The target is an RnfH family protein.

Target sequence: MDKQFMQRIKIELCYALPNASPVLIPLLVESGTKPQQVMAYLSAPQLNDVQSLLQNHSVWAVFGKKKNADYCLLEGDRLELCRPLIADPMSARRLRAKREHKSGKM

Starting nanobody, numbered sequentially along its chain: EVQLVESGGGLVQPGGSLRLSCAASGVTGPILIVGWFRQAPGKGREFVATHVKFGSVERTNYADSVKGRFTISRDNAGNSVYLQMNSLRAEDTAVYYCLFVPLGTGGDQNPYFYWGQGTQVTVSS

The two are predicted to dock like this:
């Protein structure tokens, strides 16, 4: 019934390095592949690009919607690396608290 | 906690050889990619070599600049990765980092990959 090659799905990987045009890479991956596991299908330059984006806190998304690490890719998905929304009011409050803490030393 | 420790760096003359080692501890699952990257002074981190194992995929990739001179290898247990560097050149001077990419993260809170602390390779006459 099902053959080995019939369990593969076609996806597209999309990302952009800072100050660069977007890259769109069609990939044929095994069914059940999760976003990070797509790295196994990349060429050396593509892997370098993707690891750099992940190191700089990009996150996996499909058609612009963030997906957790356990999402299984589907036929026709466009897998994307997107910058996260960094709304960090805790950093602003933490910085103000540190300043008040230090000002008490004299 | 996963820790990667590189070793085997040093000072070597052009044309010489070095063998880098990277030992992993605290790894509890299968590893998707093992690899080596390098960073020369004033430059970005550059891909050197990877070994990939995932499903039916098993392959080794090299940067064009090191093909034929460098060989990545991995022990059978998968806890150590090596880089044999032959015919070294001045442009190979860099800090070398190993990379482990686990097959899965076990959730959104875990790292996508692990880096070592680096080992210096200096090729100088």
């Amino acid at each position: 019934m099902d053959k080995q090659f019939m369990q593969r799905i076609k996806i597209e990987l999309c990302y952009a390095l800072p100050n660069a045009s977007p890259v769109l890479i069609p990939l044929l991956v095994e069914s059940g592949t999760k976003p990070q596991q797509v790295m196994a299908y990349l060429s050396a330059p593509q892997l370098n690009d993707v690891q750099s984006l992940l190191q700089n806190h990009s996150v996996w998304a499909v058609f612009g919607k963030k997906k957790n690490a356990d999402y299984c890719l589907l036929e026709g998905d466009r897998l994307e690396l997107c910058r996260p929304l960094i709304a960090d009011p805790m950093s602003a409050r933490r910085l103000r608290a540190k300043r008040e803490h230090k000002s008490g030393k004299m | 906690e996963v820790q990667l420790v590189e070793s085997g760096g040093g000072l070597v003359q052009p044309g010489g050889s070095l063998r880098l080692s990277c030992a992993a501890s605290g790894v509890t699952g299968p590893i998707l990619i093992v690899g080596w990257f390098r960073q020369a002074p004033g430059k970005g981190r550059e891909f050197v070599a990877t070994h990939v194992k995932f499903g039916s995929v098993e392959r080794t990739n090299y940067a064009d600049s090191v093909k034929g001179r460098f060989t990545i290898s991995r022990d059978n247990a998968g806890n150590s990765v090596y880089l044999q560097m032959n015919s070294l050149r001045a442009e190979d001077t860099a800090v070398y980092y190993c990379l482990f990419v686990p097959l899965g993260t076990g959730g959104d809170q875990n790292p996508y990959f692990y880096w070592g602390q680096g080992t210096q390779v200096t090729v100088s006459s």

All structures and binding effects here are computed predictions, and none has been measured.

Round 1 makes the binder mutations G55E and D108E. G55, in CDR2, only grazes target E30, while D108, in CDR3, rests against target N68 and hydrogen-bonds to the backbone of A69. The resulting interface is predicted to be less stable. Neither glutamate finds a lasting partner, and binder S56 loses its backbone hydrogen bond to target E30. Repulsion from E30 may contribute, as may the loss of the aspartate's contacts.

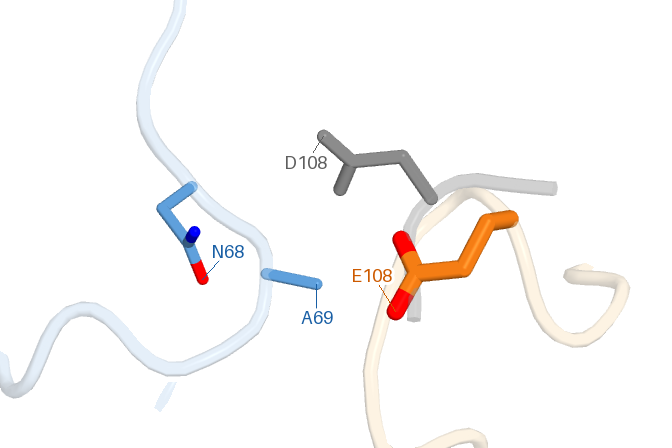
D108E beside target N68 and A69, with the old side chain gray, the new one orange and target residues blue. Each close-up shows one of several predicted models, with close polar atoms joined by dashes; only those that persist from model to model count as bonds in the text.

Round 2 alters the starting design, still the parent, by R59Y and Y112W. R59, in CDR2, hydrogen-bonds to the target backbone at A40 and L42 and touches Y41. Y112, in CDR3, lies against target Q36, L54 and W60, with a backbone hydrogen bond to Q36. The predicted grip is greatly loosened. The variant cannot be placed reliably; tyrosine may fail to replace arginine's hydrogen bonds, or tryptophan may be too bulky.

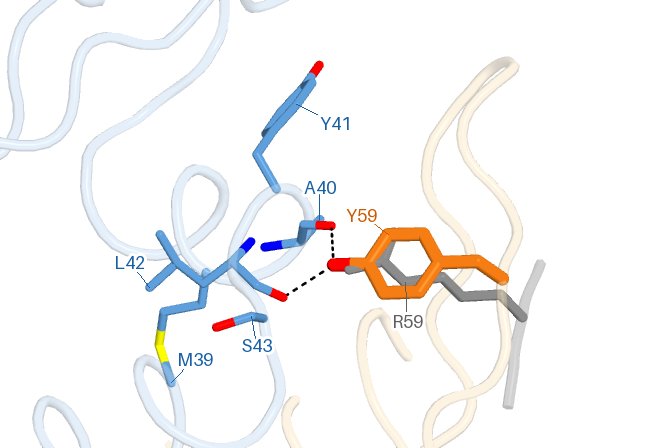
R59Y beside target residues M39 through S43.

Round 3 pairs V57Y, at a CDR2 valine touching target Y41, with D108S, at the aspartate beside target N68 and A69. The expected effect on affinity is detrimental. No dependable binding geometry emerges, so crowding by the new ring and the shorter reach of serine remain conjectures.

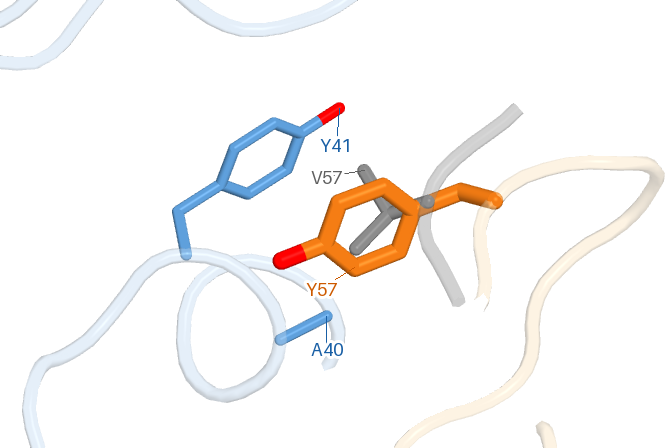
V57Y near target A40 and Y41, with the variant laid onto the parent's pose.

Round 4 introduces I33V and V52Y. I33, in CDR1, sits against target M39 and L47, and V52, in CDR2, against target A40. The pair is predicted to give a much looser binder than the parent. Its placement is uncertain, but shortening one nonpolar side chain while enlarging the other could spoil a close fit to these helical residues.

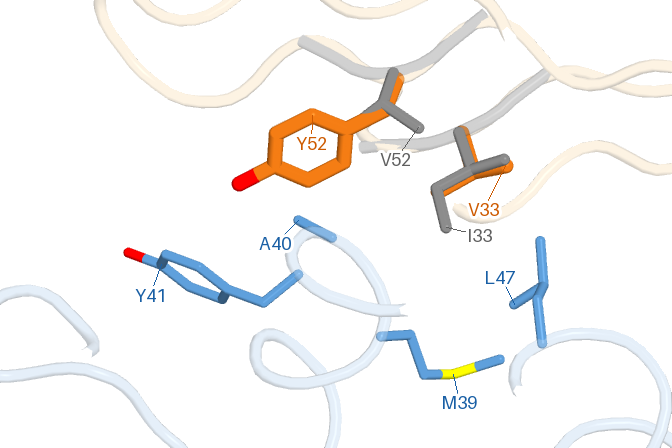
V52Y and I33V near target M39, A40, Y41 and L47, with the variant laid onto the parent's pose.

Round 5 changes CDR3 by T105K and Y112H. T105 brushes target A69, and Y112 spans target Q36, L54 and W60. What follows for predicted binding is impairment. The new contacts cannot be assigned with confidence, though the smaller, more polar histidine may cover the leucine and tryptophan less well.

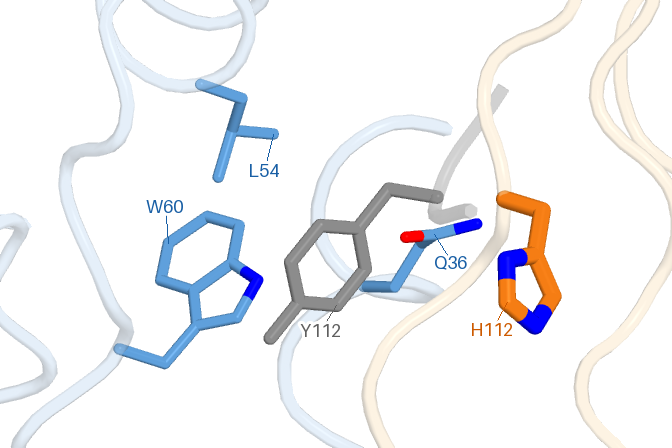
Y112H near target Q36, L54 and W60, with the variant laid onto the parent's pose.

Round 6 combines I33P with D108S, replacing the residues that meet target M39 and L47, and N68 and A69, respectively. Against the parent, the variant loses heavily on predicted affinity. It settles into no clear pose. Proline could distort the CDR1 backbone as well as remove isoleucine's packing.

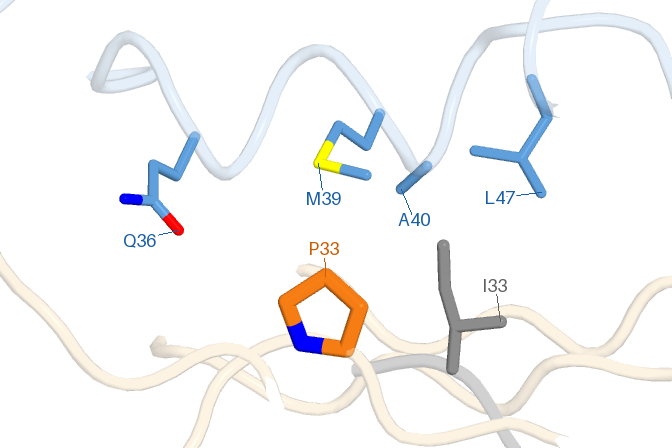
I33P with target Q36, M39, A40 and L47.

Round 7 tries I33K and F113Y. I33 contacts target M39 and L47, while F113, in CDR3, leans on target L54 and Q55. The modelled interface is far less stable. No trustworthy arrangement is found, but a charge among nonpolar side chains would probably be costly. Three replacements of I33 have now fared badly, although each has a companion mutation.

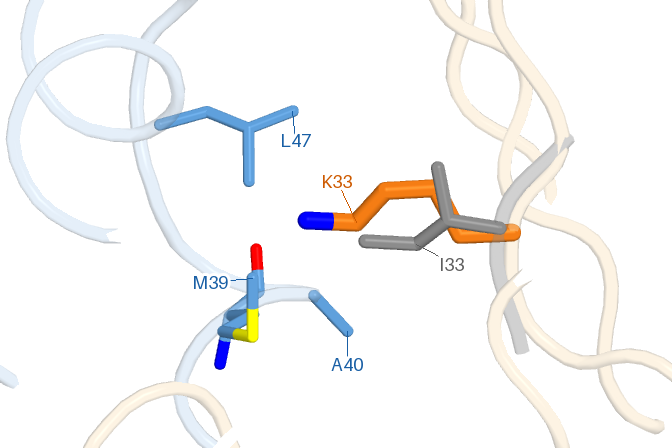
I33K near target M39, A40 and L47, with the variant laid onto the parent's pose.

Round 8 alters the binder by D108S and Y112K, at the aspartate facing target N68 and A69 and the tyrosine facing target Q36, L54 and W60. Its computed hold on the target is loosened. The geometry is unresolved; flexible, charged lysine is plausibly a poor substitute for a broad aromatic face.

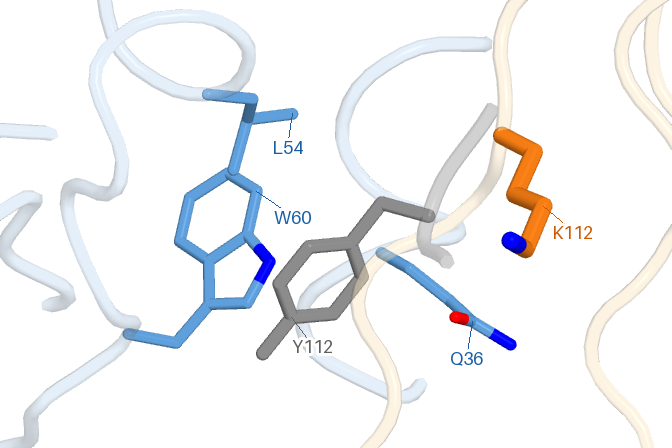
Y112K with target Q36, L54 and W60.

Round 9 brings V52L, at the valine against target A40, and T105M, at the threonine skimming target A69. The predicted effect on affinity is strongly detrimental. There is no reliable pose to inspect, but this result and the earlier V52Y variant would both fit limited room at position 52.

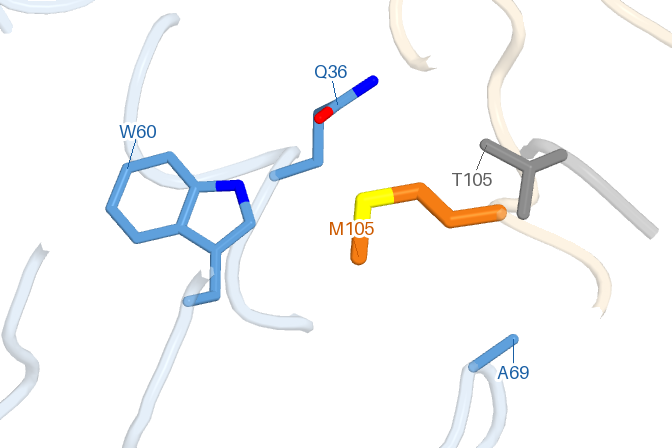
T105M with target Q36, W60 and A69.

Round 10 makes G55R and V57I in CDR2, where glycine scarcely reaches target E30 and valine touches target Y41. The result is predicted to bind more tightly than the parent. In a shifted pose, R55 lies against target E30, forms a salt bridge with it and hydrogen-bonds to T33, while I57 keeps the Y41 contact. Binder S56 gives up its backbone bond to E30, and binder R59 its packing against Y41. Charge complementarity is a likely contributor, consistent with the weaker G55E variant, though isoleucine may also help. Both mutations are carried forward.

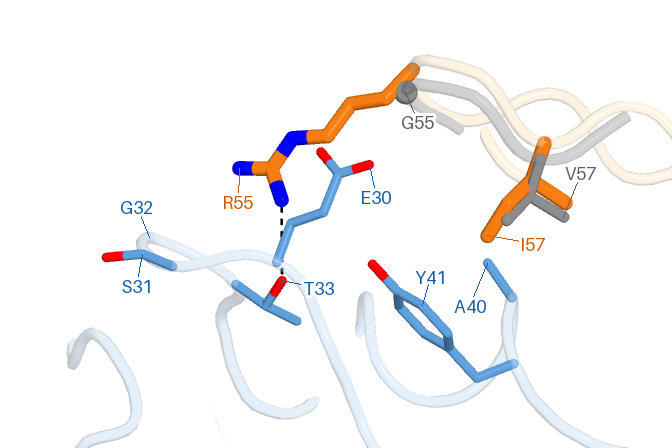
G55R and V57I near target E30, T33 and Y41, with the old binder laid onto the new pose.

Round 11 changes this new parent by F54K and N110L. F54, in CDR2, covers target Q37, A40 and Y41; N110, in CDR3, has no regular partner. Severe impairment of binding is predicted. The complex is poorly defined, and loss of the ring lying along the target helix is a reasonable suspect.

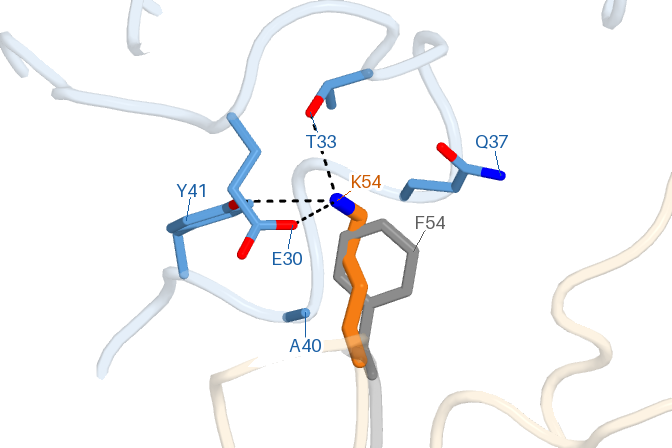
F54K with target E30, T33, Q37, A40 and Y41.

Round 12 combines F54T, at the same ring, with R59S, at an arginine now only lightly touching target A40, Y41 and L42. The variant falls far behind the parent on computed affinity. Again no placement is convincing. Threonine, like lysine, probably cannot supply phenylalanine's flat nonpolar surface, although R59S may share the blame.

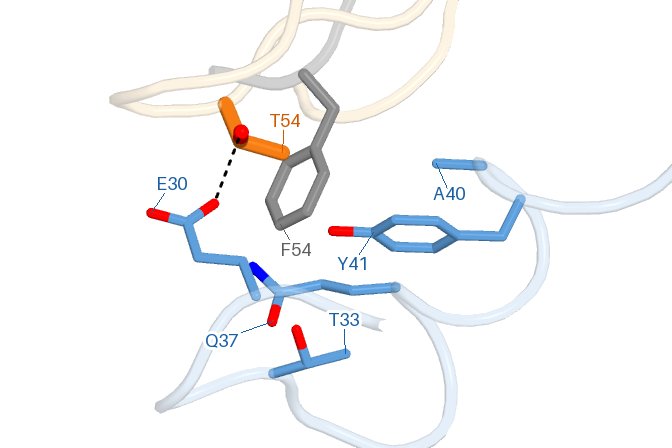
F54T with target E30, T33, Q37, A40 and Y41.

Round 13 introduces D108N and F113P. In this parent D108 has no persistent contact, and F113 rests on target L54 and Q55. The interface is predicted to be about as stable as before, and the parent is retained. The pose shifts, N108 stays unengaged, and P113 meets target Q51 and L54, suggesting that position 113 can do without an aromatic ring.

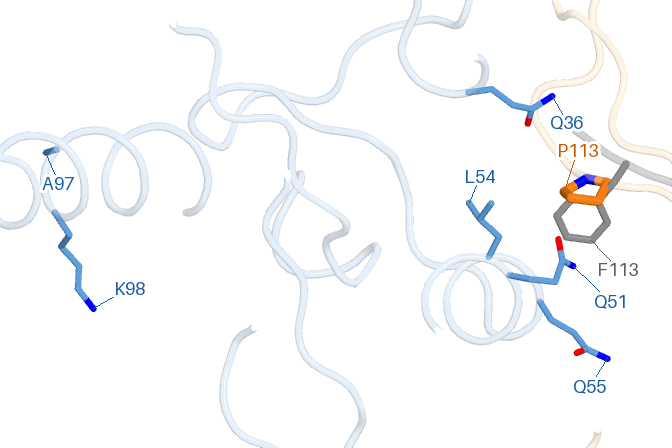
F113P with target residues including Q51, L54 and Q55.

Round 14 alters CDR3 by L103A and Q109S. L103 both lies against target Q37 and makes a backbone hydrogen bond to it, whereas Q109 has no steady partner. The modelled grip is tightened, and both mutations are kept. A103 retains only the hydrogen bond, S109 remains free, and as the pose adjusts, binder framework residue W115 gains a hydrogen bond to target Q55. Smaller side chains may let the loop seat better.

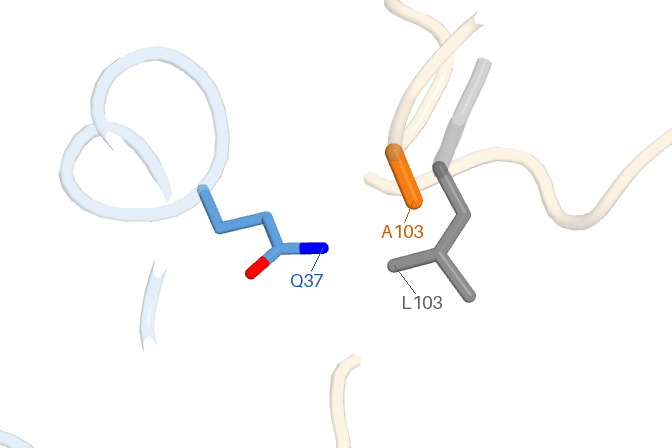
L103A beside target Q37.

Round 15 makes P102L and G104A in CDR3. The proline just brushes target Q36, and the glycine holds no contact. The expected effect on affinity is sharply detrimental. L102 finds no partner and A104 merely grazes target Q36 and A69. The binder shifts, its L32 and I57 leaving target A40 and its V101 leaving target M39. Proline and glycine may therefore matter through the shape they give the loop.

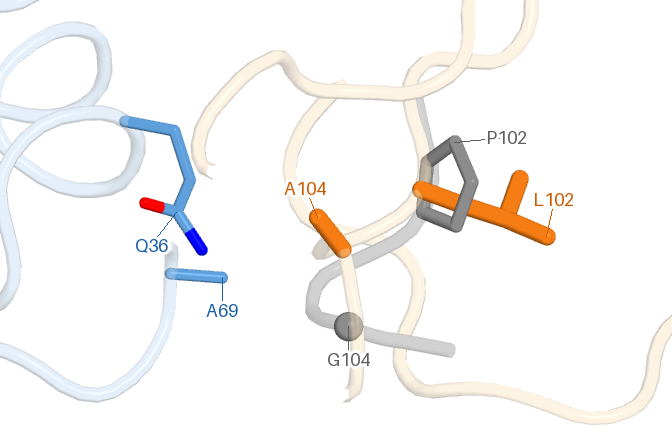
G104A and P102L near target Q36 and A69, with the old binder laid onto the new pose.

Round 16 pairs A103P with F113M. A103 bonds through its backbone to target Q37, and F113 now touches target Q51, L54 and Q55. A tighter binder is predicted, and it becomes the parent. P103 trades the hydrogen bond for packing against Q37, while M113 keeps Q51 and L54. Binder L32 moves from target A40 to Q36, binder F37 reaches target Q51, and binder R55 hydrogen-bonds to target Y41. Binder F47 loses target A44, and binder S56 its bond to target E30. Proline may stiffen the loop usefully, or methionine may fit more easily; the effects are not separated.

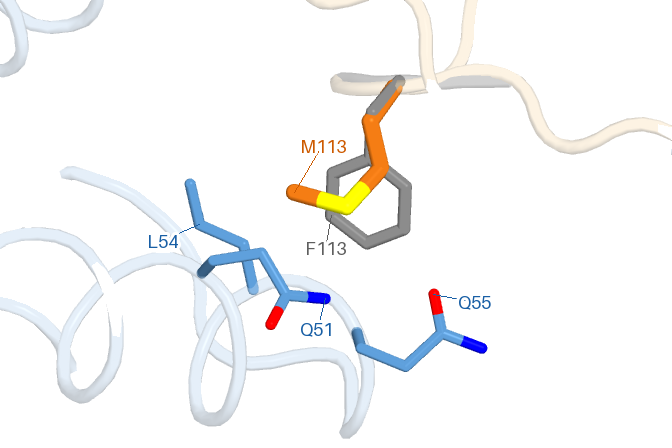
F113M near target Q51, L54 and Q55, with the old binder laid onto the new pose.

Round 17 changes the binder by P103L and G104A, where proline rests on target Q37 and glycine skims target Q36. Predicted binding is impaired. L103 touches Q37 and restores the backbone bond to it, while A104 has no lasting contact. However, binder P102 loses its backbone bond to target Q36, binder V101 its contact with target M39, and binder R55 its bond to target Y41. A local gain appears to be outweighed by losses elsewhere.

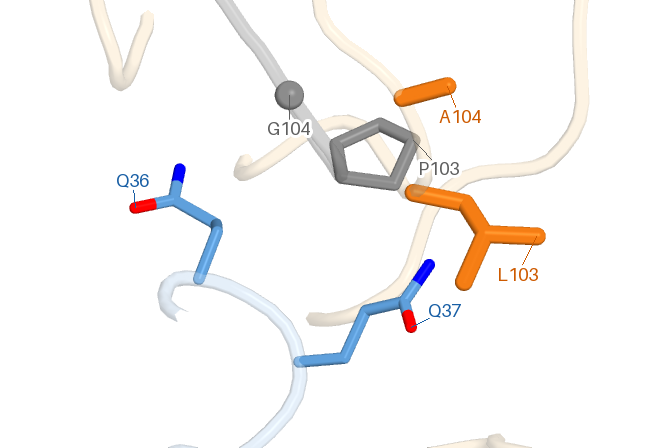
P103L and G104A beside target Q36 and Q37.

Round 18 tries T105F and D108W. T105 lightly touches target A69, and D108 hovers at the edge of target K66, N68 and A69. Against the parent, the variant loses on predicted affinity. F105 settles against A69, but W108 finds no stable partner. Binder R55 and Y112 lose hydrogen bonds to target Y41 and the W60 backbone, respectively, and binder W115 no longer packs against target Q55. Bulk at the rim may disturb more valuable contacts.

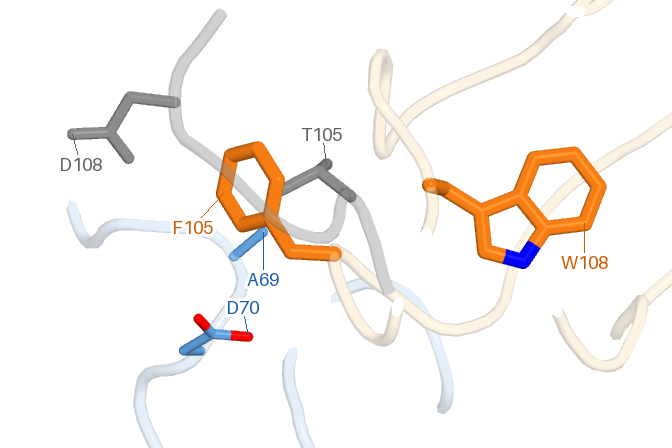
D108W and T105F near target A69 and D70, with the old binder laid onto the new pose.

Round 19 combines P103L, at the proline against target Q37, with N110G, at an asparagine grazing target K98. The computed interface is less stable. G110 makes no regular contact, and L103 again touches and bonds to Q37. Binder T50 and D108 gain contacts with target L47 and N68, but the losses at binder R55, V101 and P102 repeat those of round 17. The repetition points to P103L, without isolating it.

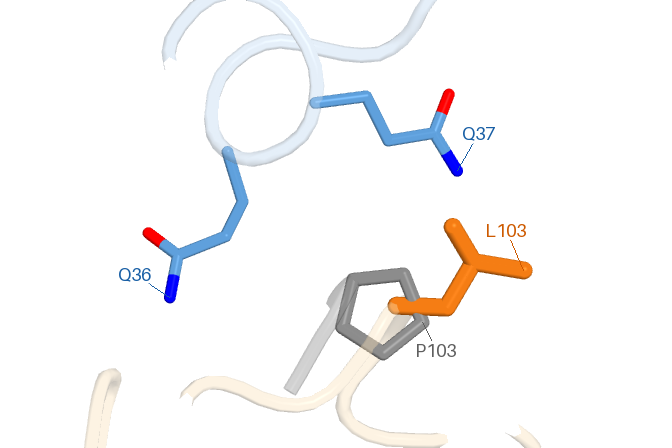
P103L beside target Q36 and Q37.

The best design is that of round 16, carrying G55R, V57I, L103P, Q109S and F113M. It is predicted to bind far better than the starting nanobody, with a confidently modelled interface.

Final sequence: EVQLVESGGGLVQPGGSLRLSCAASGVTGPILIVGWFRQAPGKGREFVATHVKFRSIERTNYADSVKGRFTISRDNAGNSVYLQMNSLRAEDTAVYYCLFVPPGTGGDSNPYMYWGQGTQVTVSS

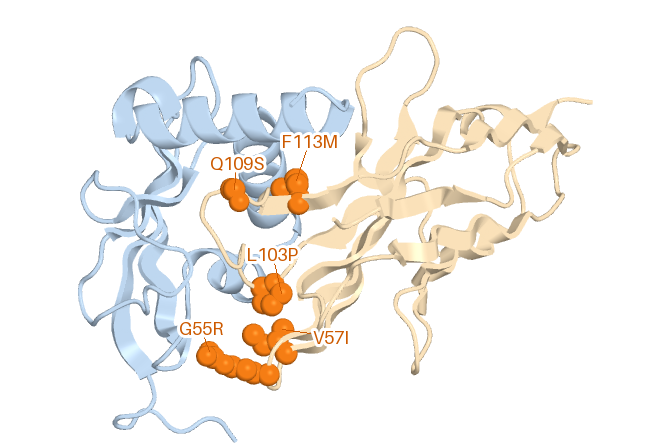
The final complex, with the target pale blue, the binder pale orange and side chains that differ from the start as orange spheres.

The predictions favor a binder that covers the target helix from Q36 to Y41 with closely fitting nonpolar side chains: leucine at binder position 32, isoleucine at 33 and 57, a compact valine at 52 and phenylalanine at 54. Arginines supply polar anchors, with binder R55 meeting target E30, T33 and Y41, and binder R59 bonding to the target backbone at A40 and L42.

In CDR3 they favor V101, P102, P103 and G104, which appear to shape the loop against target Q36, Q37 and M39. They also favor tyrosine at 112 against target Q36, L54 and W60. Binder position 113 accepts varied nonpolar residues beside target L54, and binder W115 engages target Q51 and Q55.

Because the mutations come in pairs, each single-position preference is an inference. With that caution, the predictions argue against an acid at binder position 55, larger residues at 52, polar replacements at 54, substitution of I33 or Y112, disturbance of the proline and glycine stretch, and bulky aromatics at 105 and 108.